# Shaping a nanobody against a Pcc1-like subunit

Our target is the Pcc1-like subunit of the KEOPS complex from Candidatus Woesearchaeota. The site we are looking at lies across its helices, where hydrophobic side chains mix with charged and polar ones.

The target sequence: MIYSAKIRIYKNPSIIYKCFSSESKNLKTDRSSYTIKKSKDYVEFDIKANDSVALRATINSITKLLTVYEKIEGLKK

Our starting nanobody: QLQLVESGGGLVQAGGSMRLSCAASRNVRLPLMGWHRQAPGKQRELVAKIFFELTYYADSVKGRFTISRDNTKNTVYLQMNSLKVEDTAVYYCAAQDFMREADYWGQGTQVTVSS

Structure prediction before any mutation:
């Protein structure tokens, strides 16, 4: 895999890890994938891709799901 | 074409319980699903949403309704307890696929709560 990117979220790492751990299998393609790991203070997506179009698509999918998470957390107020 | 199919509606007495189900017609991942309702003469309103393990409820149903899902079947449920006459509405299942920027709605199922 030629391209790599990392996304860290410093809020609610346990919840985000649990939500997104099973999703990594469904976002895997022939050209890109991500793994996810949790630390005490953050959760990290580690993205690998064969080309820049695949990298962009995977980053976009992750950030769209994070946006939904933020909207749901906002509704609880 | 992705279709959402609701089931479980019908007639129930006030104070009773009812469970609605919504299944997707294809085996696709729909992390955000939910229920809306529309009473006669009113606008459609959000009842509950589920995003993976996160849930949201409208204030009018908190403590009485529970949304849940079976991740293996792309099925979402709405357990409705302590039903009131004002819960009478057509209940619609909804899902959002923001990767394709598409919203999906079921055809609705009638829930009627009699006093």

Every structure and binding effect here is computed rather than measured, and may be mistaken. Numbering runs sequentially along each chain, without an antibody scheme. Each mutant is built on the best binder so far, which we call the reference. We begin with the starting nanobody, which has no reliable placement on the target.

## 1. Thr55 and Phe98

The predicted effect of prolines in place of Thr55 and Phe98 is improved target engagement, and this mutant becomes the reference. We now have a credible pose, with Pro98 in CDR3 against the target's Lys64 and Val68. Pro55, in CDR2, makes no lasting contact. Proline restricts the backbone and may steady these loops, but we cannot credit either substitution alone.

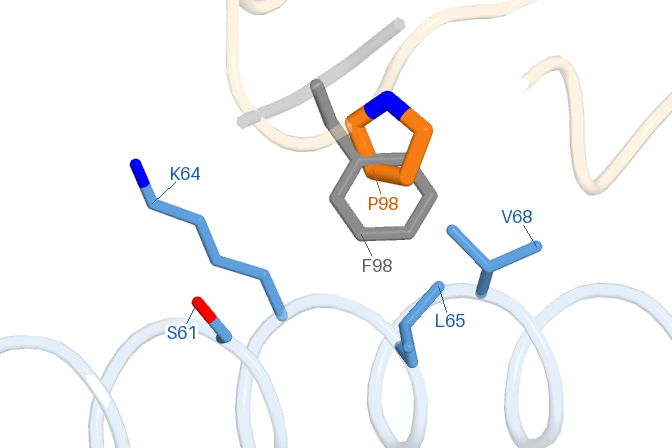
Proline (orange) in place of Phe98 (gray), with target Ser61, Lys64, Leu65 and Val68 (blue). The close-ups each come from a single predicted structure, whose polar contacts are dashed; the text follows the consensus of the predictions, so the two can differ.

## 2. Phe51 and Phe52

Swapping in isoleucine for Phe51 and arginine for Phe52 is expected to leave a far weaker binder, so we keep the reference. There, these CDR2 rings cover a largely hydrophobic target patch that includes Cys19, Phe20, Leu65, Val68 and Tyr69. The mutant has no dependable pose, plausibly because a smaller side chain and a charged one cannot replace that packing.

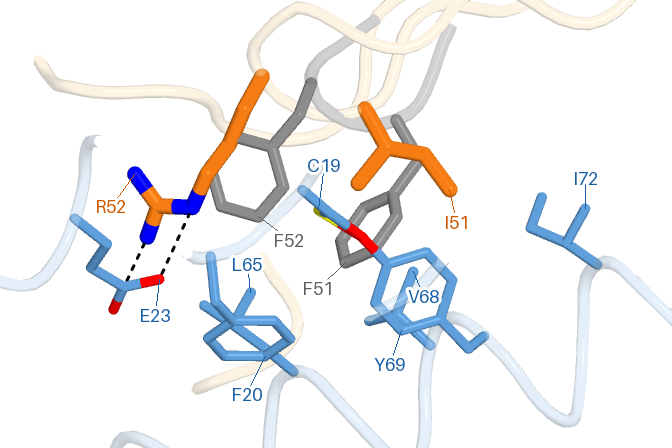
Isoleucine and arginine in place of Phe51 and Phe52, with target Cys19, Phe20, Leu65 and Tyr69.

## 3. Leu54

With tryptophan in place of Leu54, the modelled complex seems far more loosely bound. Leucine, which we keep, rests in CDR2 against the target's Ile15 and Tyr69. Tryptophan leaves the binder's placement uncertain, suggesting that its double ring fits poorly here.

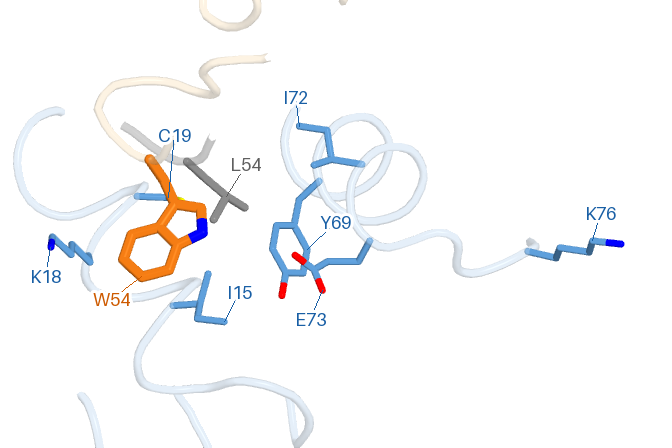
Tryptophan in place of Leu54, with target Ile15, Cys19, Tyr69 and Ile72.

## 4. Glu53, Gln96, Met99 and Glu101

Now we put tyrosine in place of Glu53, threonine in place of Gln96, leucine in place of Met99 and aspartate in place of Glu101. Predicted engagement improves, and all four carry forward.

In CDR2, Tyr53 meets the target's Lys18 and Cys19, where glutamate has no steady partner. In CDR3, Leu99 keeps methionine's contact with target Ser61 and adds Lys64 and Leu65, while Asp101 turns a glancing touch on that lysine into a salt bridge. Position 96 has no consistent contact either way. Both packing and charge pairing may contribute.

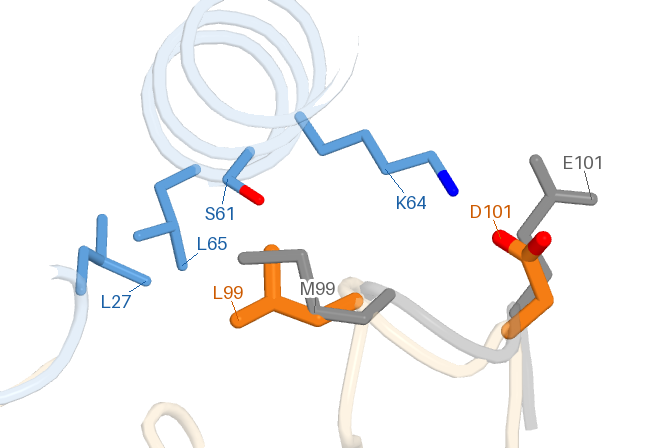
Leucine and aspartate in place of Met99 and Glu101, with target Ser61, Lys64 and Leu65.

## 5. Pro31

Swapping in alanine for Pro31 is predicted to give a far stronger binder, our new reference. Curiously, this CDR1 position loses its contact with target Leu65. The gains come elsewhere: binder Leu30 reaches target Glu23, and binder Leu32 and Lys49 reach target Ile72. Meanwhile, binder Arg29 leaves target Asn26, and binder Phe51 leaves target Ile72. Removing the proline perhaps lets the loop and its neighbours settle more favorably.

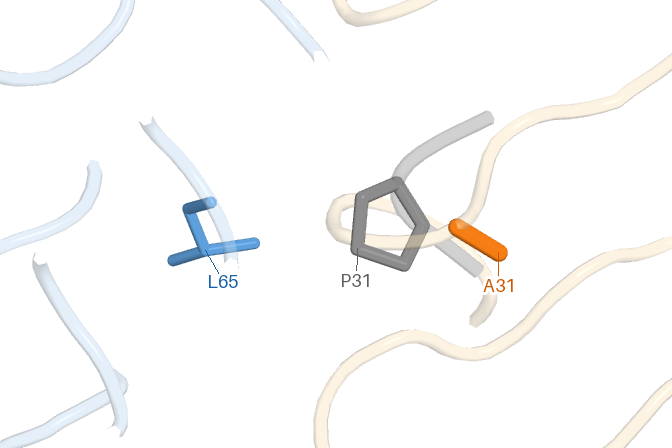
Alanine in place of Pro31, with target Leu65.

## 6. Leu54 and Leu99

With tyrosines in place of Leu54 and Leu99, the computed complex seems much looser, and both leucines stay. Tyr54 trades target Cys19 for Ile72 and hydrogen bonds to Glu73 and Lys76. Tyr99 adds a hydrogen bond to the backbone of target Ser61. However, the binder's Asp101 salt bridge disappears, and its Phe52 loses target Phe20. Accommodating the larger rings may cost more than the new bonds return.

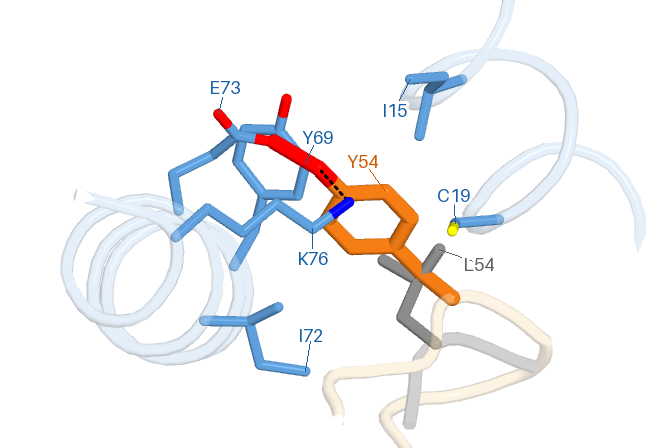
Tyrosine in place of Leu54, with target Ile15, Tyr69, Glu73 and Lys76.

## 7. Arg29, Tyr53, Tyr56 and Asp101

The effect of glycine in place of Arg29, with glutamates in place of Tyr53, Tyr56 and Asp101, is sharply reduced predicted engagement. The reference stands.

Gly29 only grazes target Glu23, Glu53 gives up target Lys18 and Cys19, and Glu56 exchanges packing on target Leu75 for a brush with Ile72. Glu101 preserves the salt bridge, but binder Leu32 and Lys49 lose their hydrophobic contacts. The lost packing probably outweighs new hydrogen bonds to the target's Glu23 and Asn26.

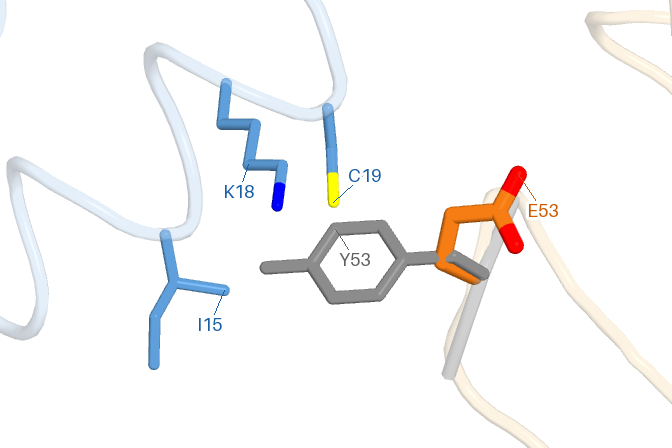
Glutamate in place of Tyr53, with target Ile15, Lys18 and Cys19.

## 8. Lys49, Phe51, Phe52 and Leu54

Swapping in phenylalanine for Lys49, tryptophan for Phe51, leucine for Phe52 and methionine for Leu54 is expected to weaken binding greatly, so none is kept. Phe49 and Trp51 touch more of the target, but Leu52 loses target Phe20, and Met54 loses target Ile15 and Tyr69. The binder's Asp101 salt bridge also goes. All four newcomers are hydrophobic, which suggests that shape matters too.

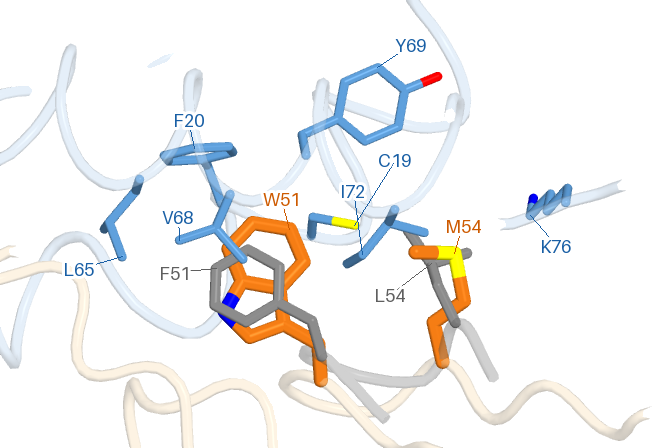
Tryptophan and methionine in place of Phe51 and Leu54, with target Cys19, Phe20, Tyr69 and Ile72.

## 9. Leu30 and Leu54

With isoleucine in place of Leu30 and tryptophan in place of Leu54, predicted binding is far looser. In the reference, which we keep, Leu30 touches target Glu23 and Leu27, and Leu54 touches target Ile15, Cys19 and Tyr69. The mutant cannot be placed reliably. Tryptophan alone does the same in mutant 3, so we learn little about the isoleucine.

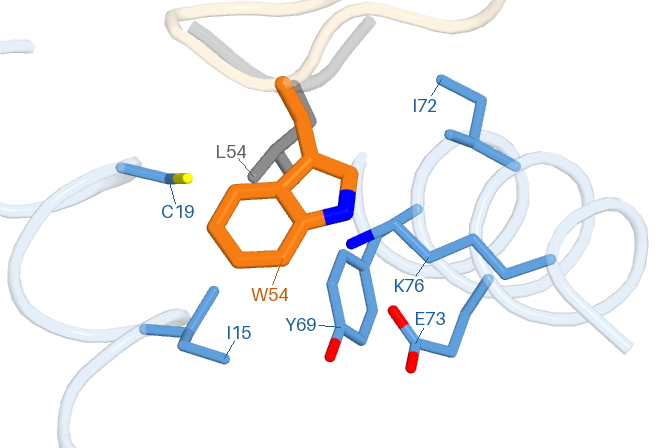
Tryptophan in place of Leu54, with target Ile15, Cys19 and Tyr69.

## 10. Pro55

Glutamine in place of Pro55 gives predicted engagement comparable to the reference, so proline stays. Proline skims the target's Lys76, while glutamine skims both that residue and Ile72. Nearby contacts come and go, but this position appears peripheral.

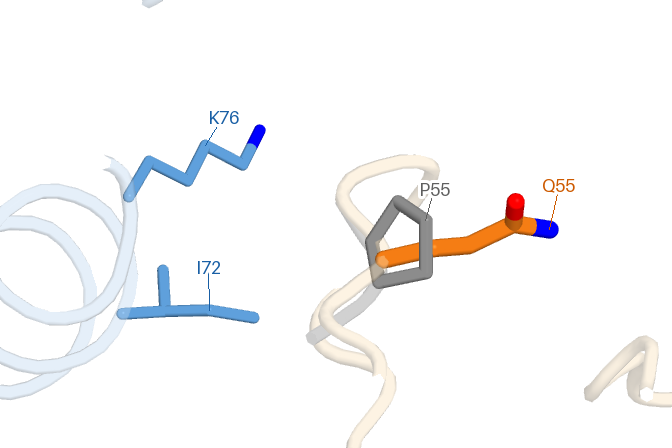
Glutamine in place of Pro55, with target Ile72 and Lys76.

## 11. Phe51

Swapping in valine for Phe51 is predicted to leave a much weaker binder, and we retain phenylalanine. Its ring spans the target's Leu65, Val68 and Tyr69, whereas valine yields no convincing pose. Valine is probably too small. Since the isoleucine and tryptophan mutants also fare poorly, albeit with other substitutions, the patch may need this particular shape.

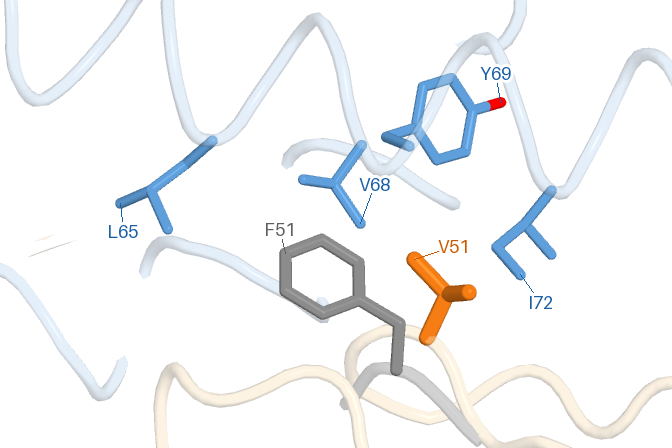
Valine in place of Phe51, laid onto the reference's pose, with target Leu65, Val68, Tyr69 and Ile72.

## 12. Lys49

With leucine in place of Lys49, the modelled complex seems more tightly bound, and this becomes the reference. Both side chains reach from CDR2 to the target's Ile72, so the contacts alone don't explain the gain. Leucine may suit that nonpolar neighbour better than a charged lysine does. Phenylalanine here, in mutant 8, comes with too many other changes to test the idea.

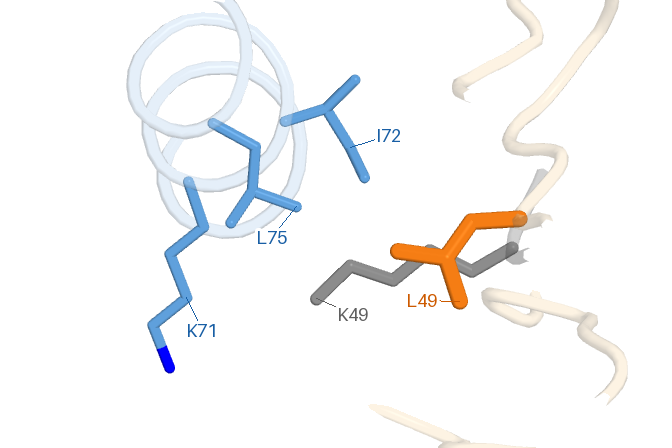
Leucine in place of Lys49, with target Lys71, Ile72 and Leu75.

## 13. Tyr53

The computed effect of alanine in place of Tyr53 is reduced engagement, so tyrosine remains. Alanine loses the contacts with target Lys18 and Cys19, and a few others shift. Glutamate also fails to hold that pair, which suggests that the ring supplies useful packing.

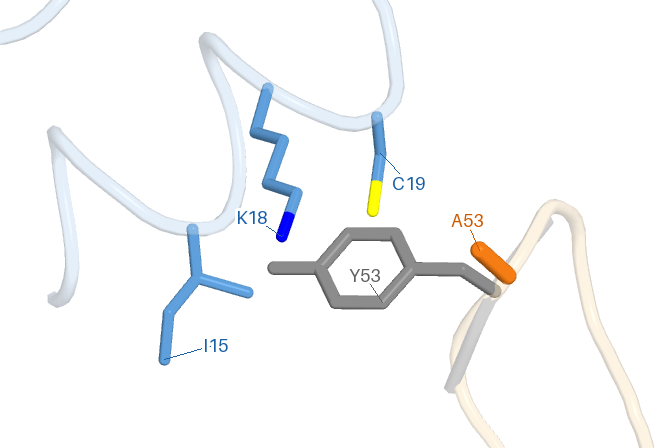
Alanine in place of Tyr53, with target Ile15, Lys18 and Cys19.

## 14. Leu32

Swapping in isoleucine for Leu32 is expected to weaken binding, and we keep leucine. From CDR1, leucine touches both Val68 and Ile72 on the target. Isoleucine holds only the valine, and binder Leu49 loses target Ile72 as well. Branching closer to the backbone apparently spoils the fit, even at equal size.

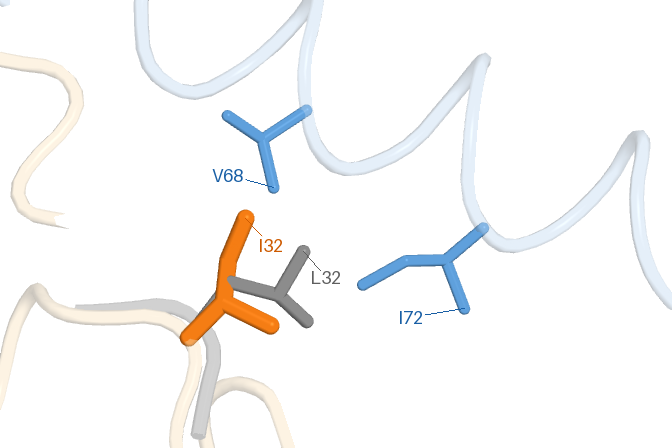
Isoleucine in place of Leu32, with target Val68 and Ile72.

## 15. Phe52

With lysine in place of Phe52, the predicted complex seems more loosely bound, and the reference holds. The ring lies against the target's Cys19, Phe20 and Glu23. Lysine gains a hydrogen bond to that cysteine's backbone and a salt bridge to the glutamate, but loses target Phe20. Aromatic packing seems worth more here, consistent with the mutants carrying arginine or leucine.

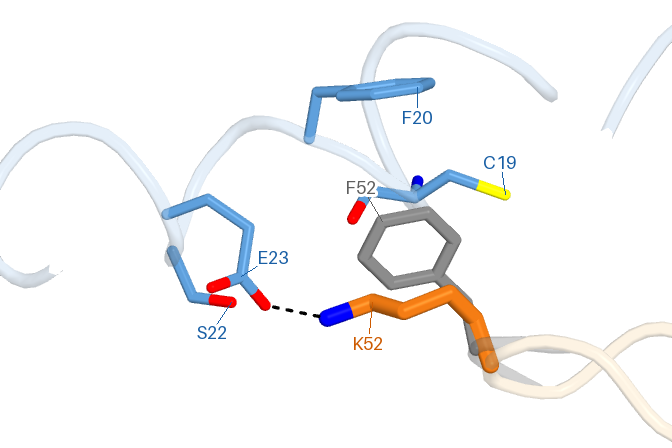
Lysine in place of Phe52, with target Cys19, Phe20 and Glu23.

## 16. Tyr56

Phenylalanine in place of Tyr56 leaves computed engagement about level, so we stay with tyrosine. This CDR2 ring still meets target Leu75 and adds Lys76, while binder Leu30 loses target Leu27. The hydroxyl appears dispensable.

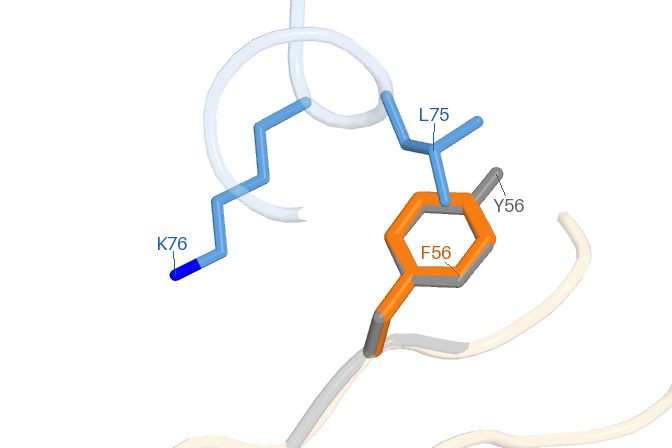
Phenylalanine in place of Tyr56, with target Leu75 and Lys76.

## 17. Arg29

Swapping in tyrosine for Arg29 is predicted to give about as good a binder, and the reference is unchanged. Either CDR1 side chain rests on target Glu23. Tyrosine adds a hydrogen bond to the backbone of target Cys19, and binder Leu30 gains target Leu65, but binder Phe52 loses target Glu23. These changes may simply cancel.

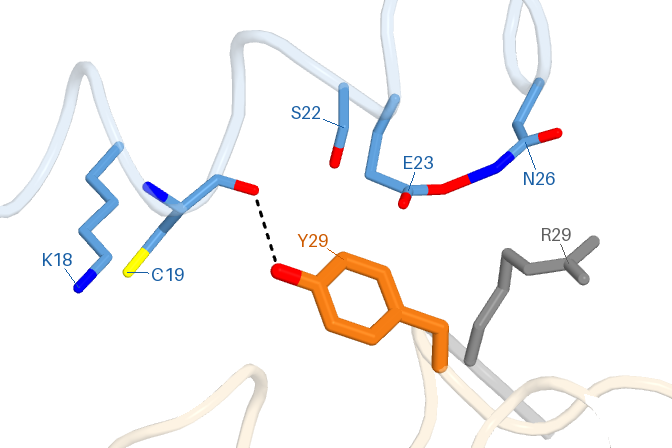
Tyrosine in place of Arg29, with target Cys19, Ser22 and Glu23.

## What this target wants

Our best design overall is mutant 12, which has a confidently modelled interface and is predicted to bind far better than the start. It carries Ala31, Leu49, Tyr53, Pro55, Thr96, Pro98, Leu99 and Asp101.

Its sequence: QLQLVESGGGLVQAGGSMRLSCAASRNVRLALMGWHRQAPGKQRELVALIFFYLPYYADSVKGRFTISRDNTKNTVYLQMNSLKVEDTAVYYCAATDPLRDADYWGQGTQVTVSS

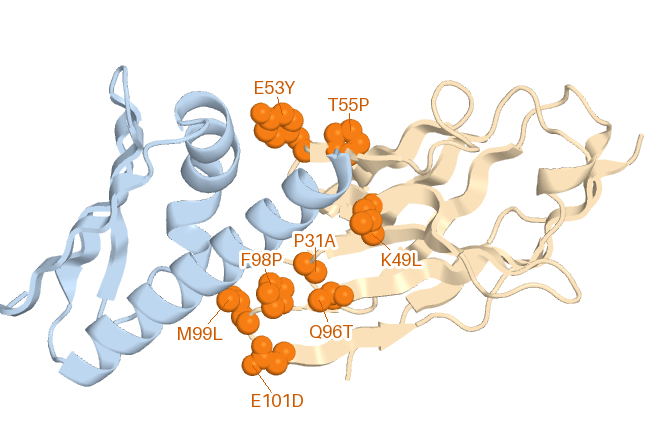
The final complex, with the target pale blue, the binder pale orange and side chains that differ from the start as orange spheres.

The predictions favor a closely fitted hydrophobic CDR2. That means phenylalanine at 51 against target Leu65, Val68 and Tyr69, phenylalanine at 52 against target Cys19 and Phe20, tyrosine at 53 over target Lys18 and Cys19, and leucine at 54 beside target Ile15. They also favor leucines at 32 and 49 around target Ile72, and alanine over proline at 31.

In CDR3, the binder's Pro98 and Leu99 add packing and its Asp101 pairs with target Lys64, though none is tested alone. There is more freedom at binder positions 29, 55 and 56, which accept tyrosine, glutamine and phenylalanine respectively.

The predictions argue against shrinking binder positions 51 or 53, putting a bulky ring at 54, moving the branch at 32, or introducing a positive charge at 52. On this surface, they favor preserving well-fitted packing over trading it for extra polar bonds.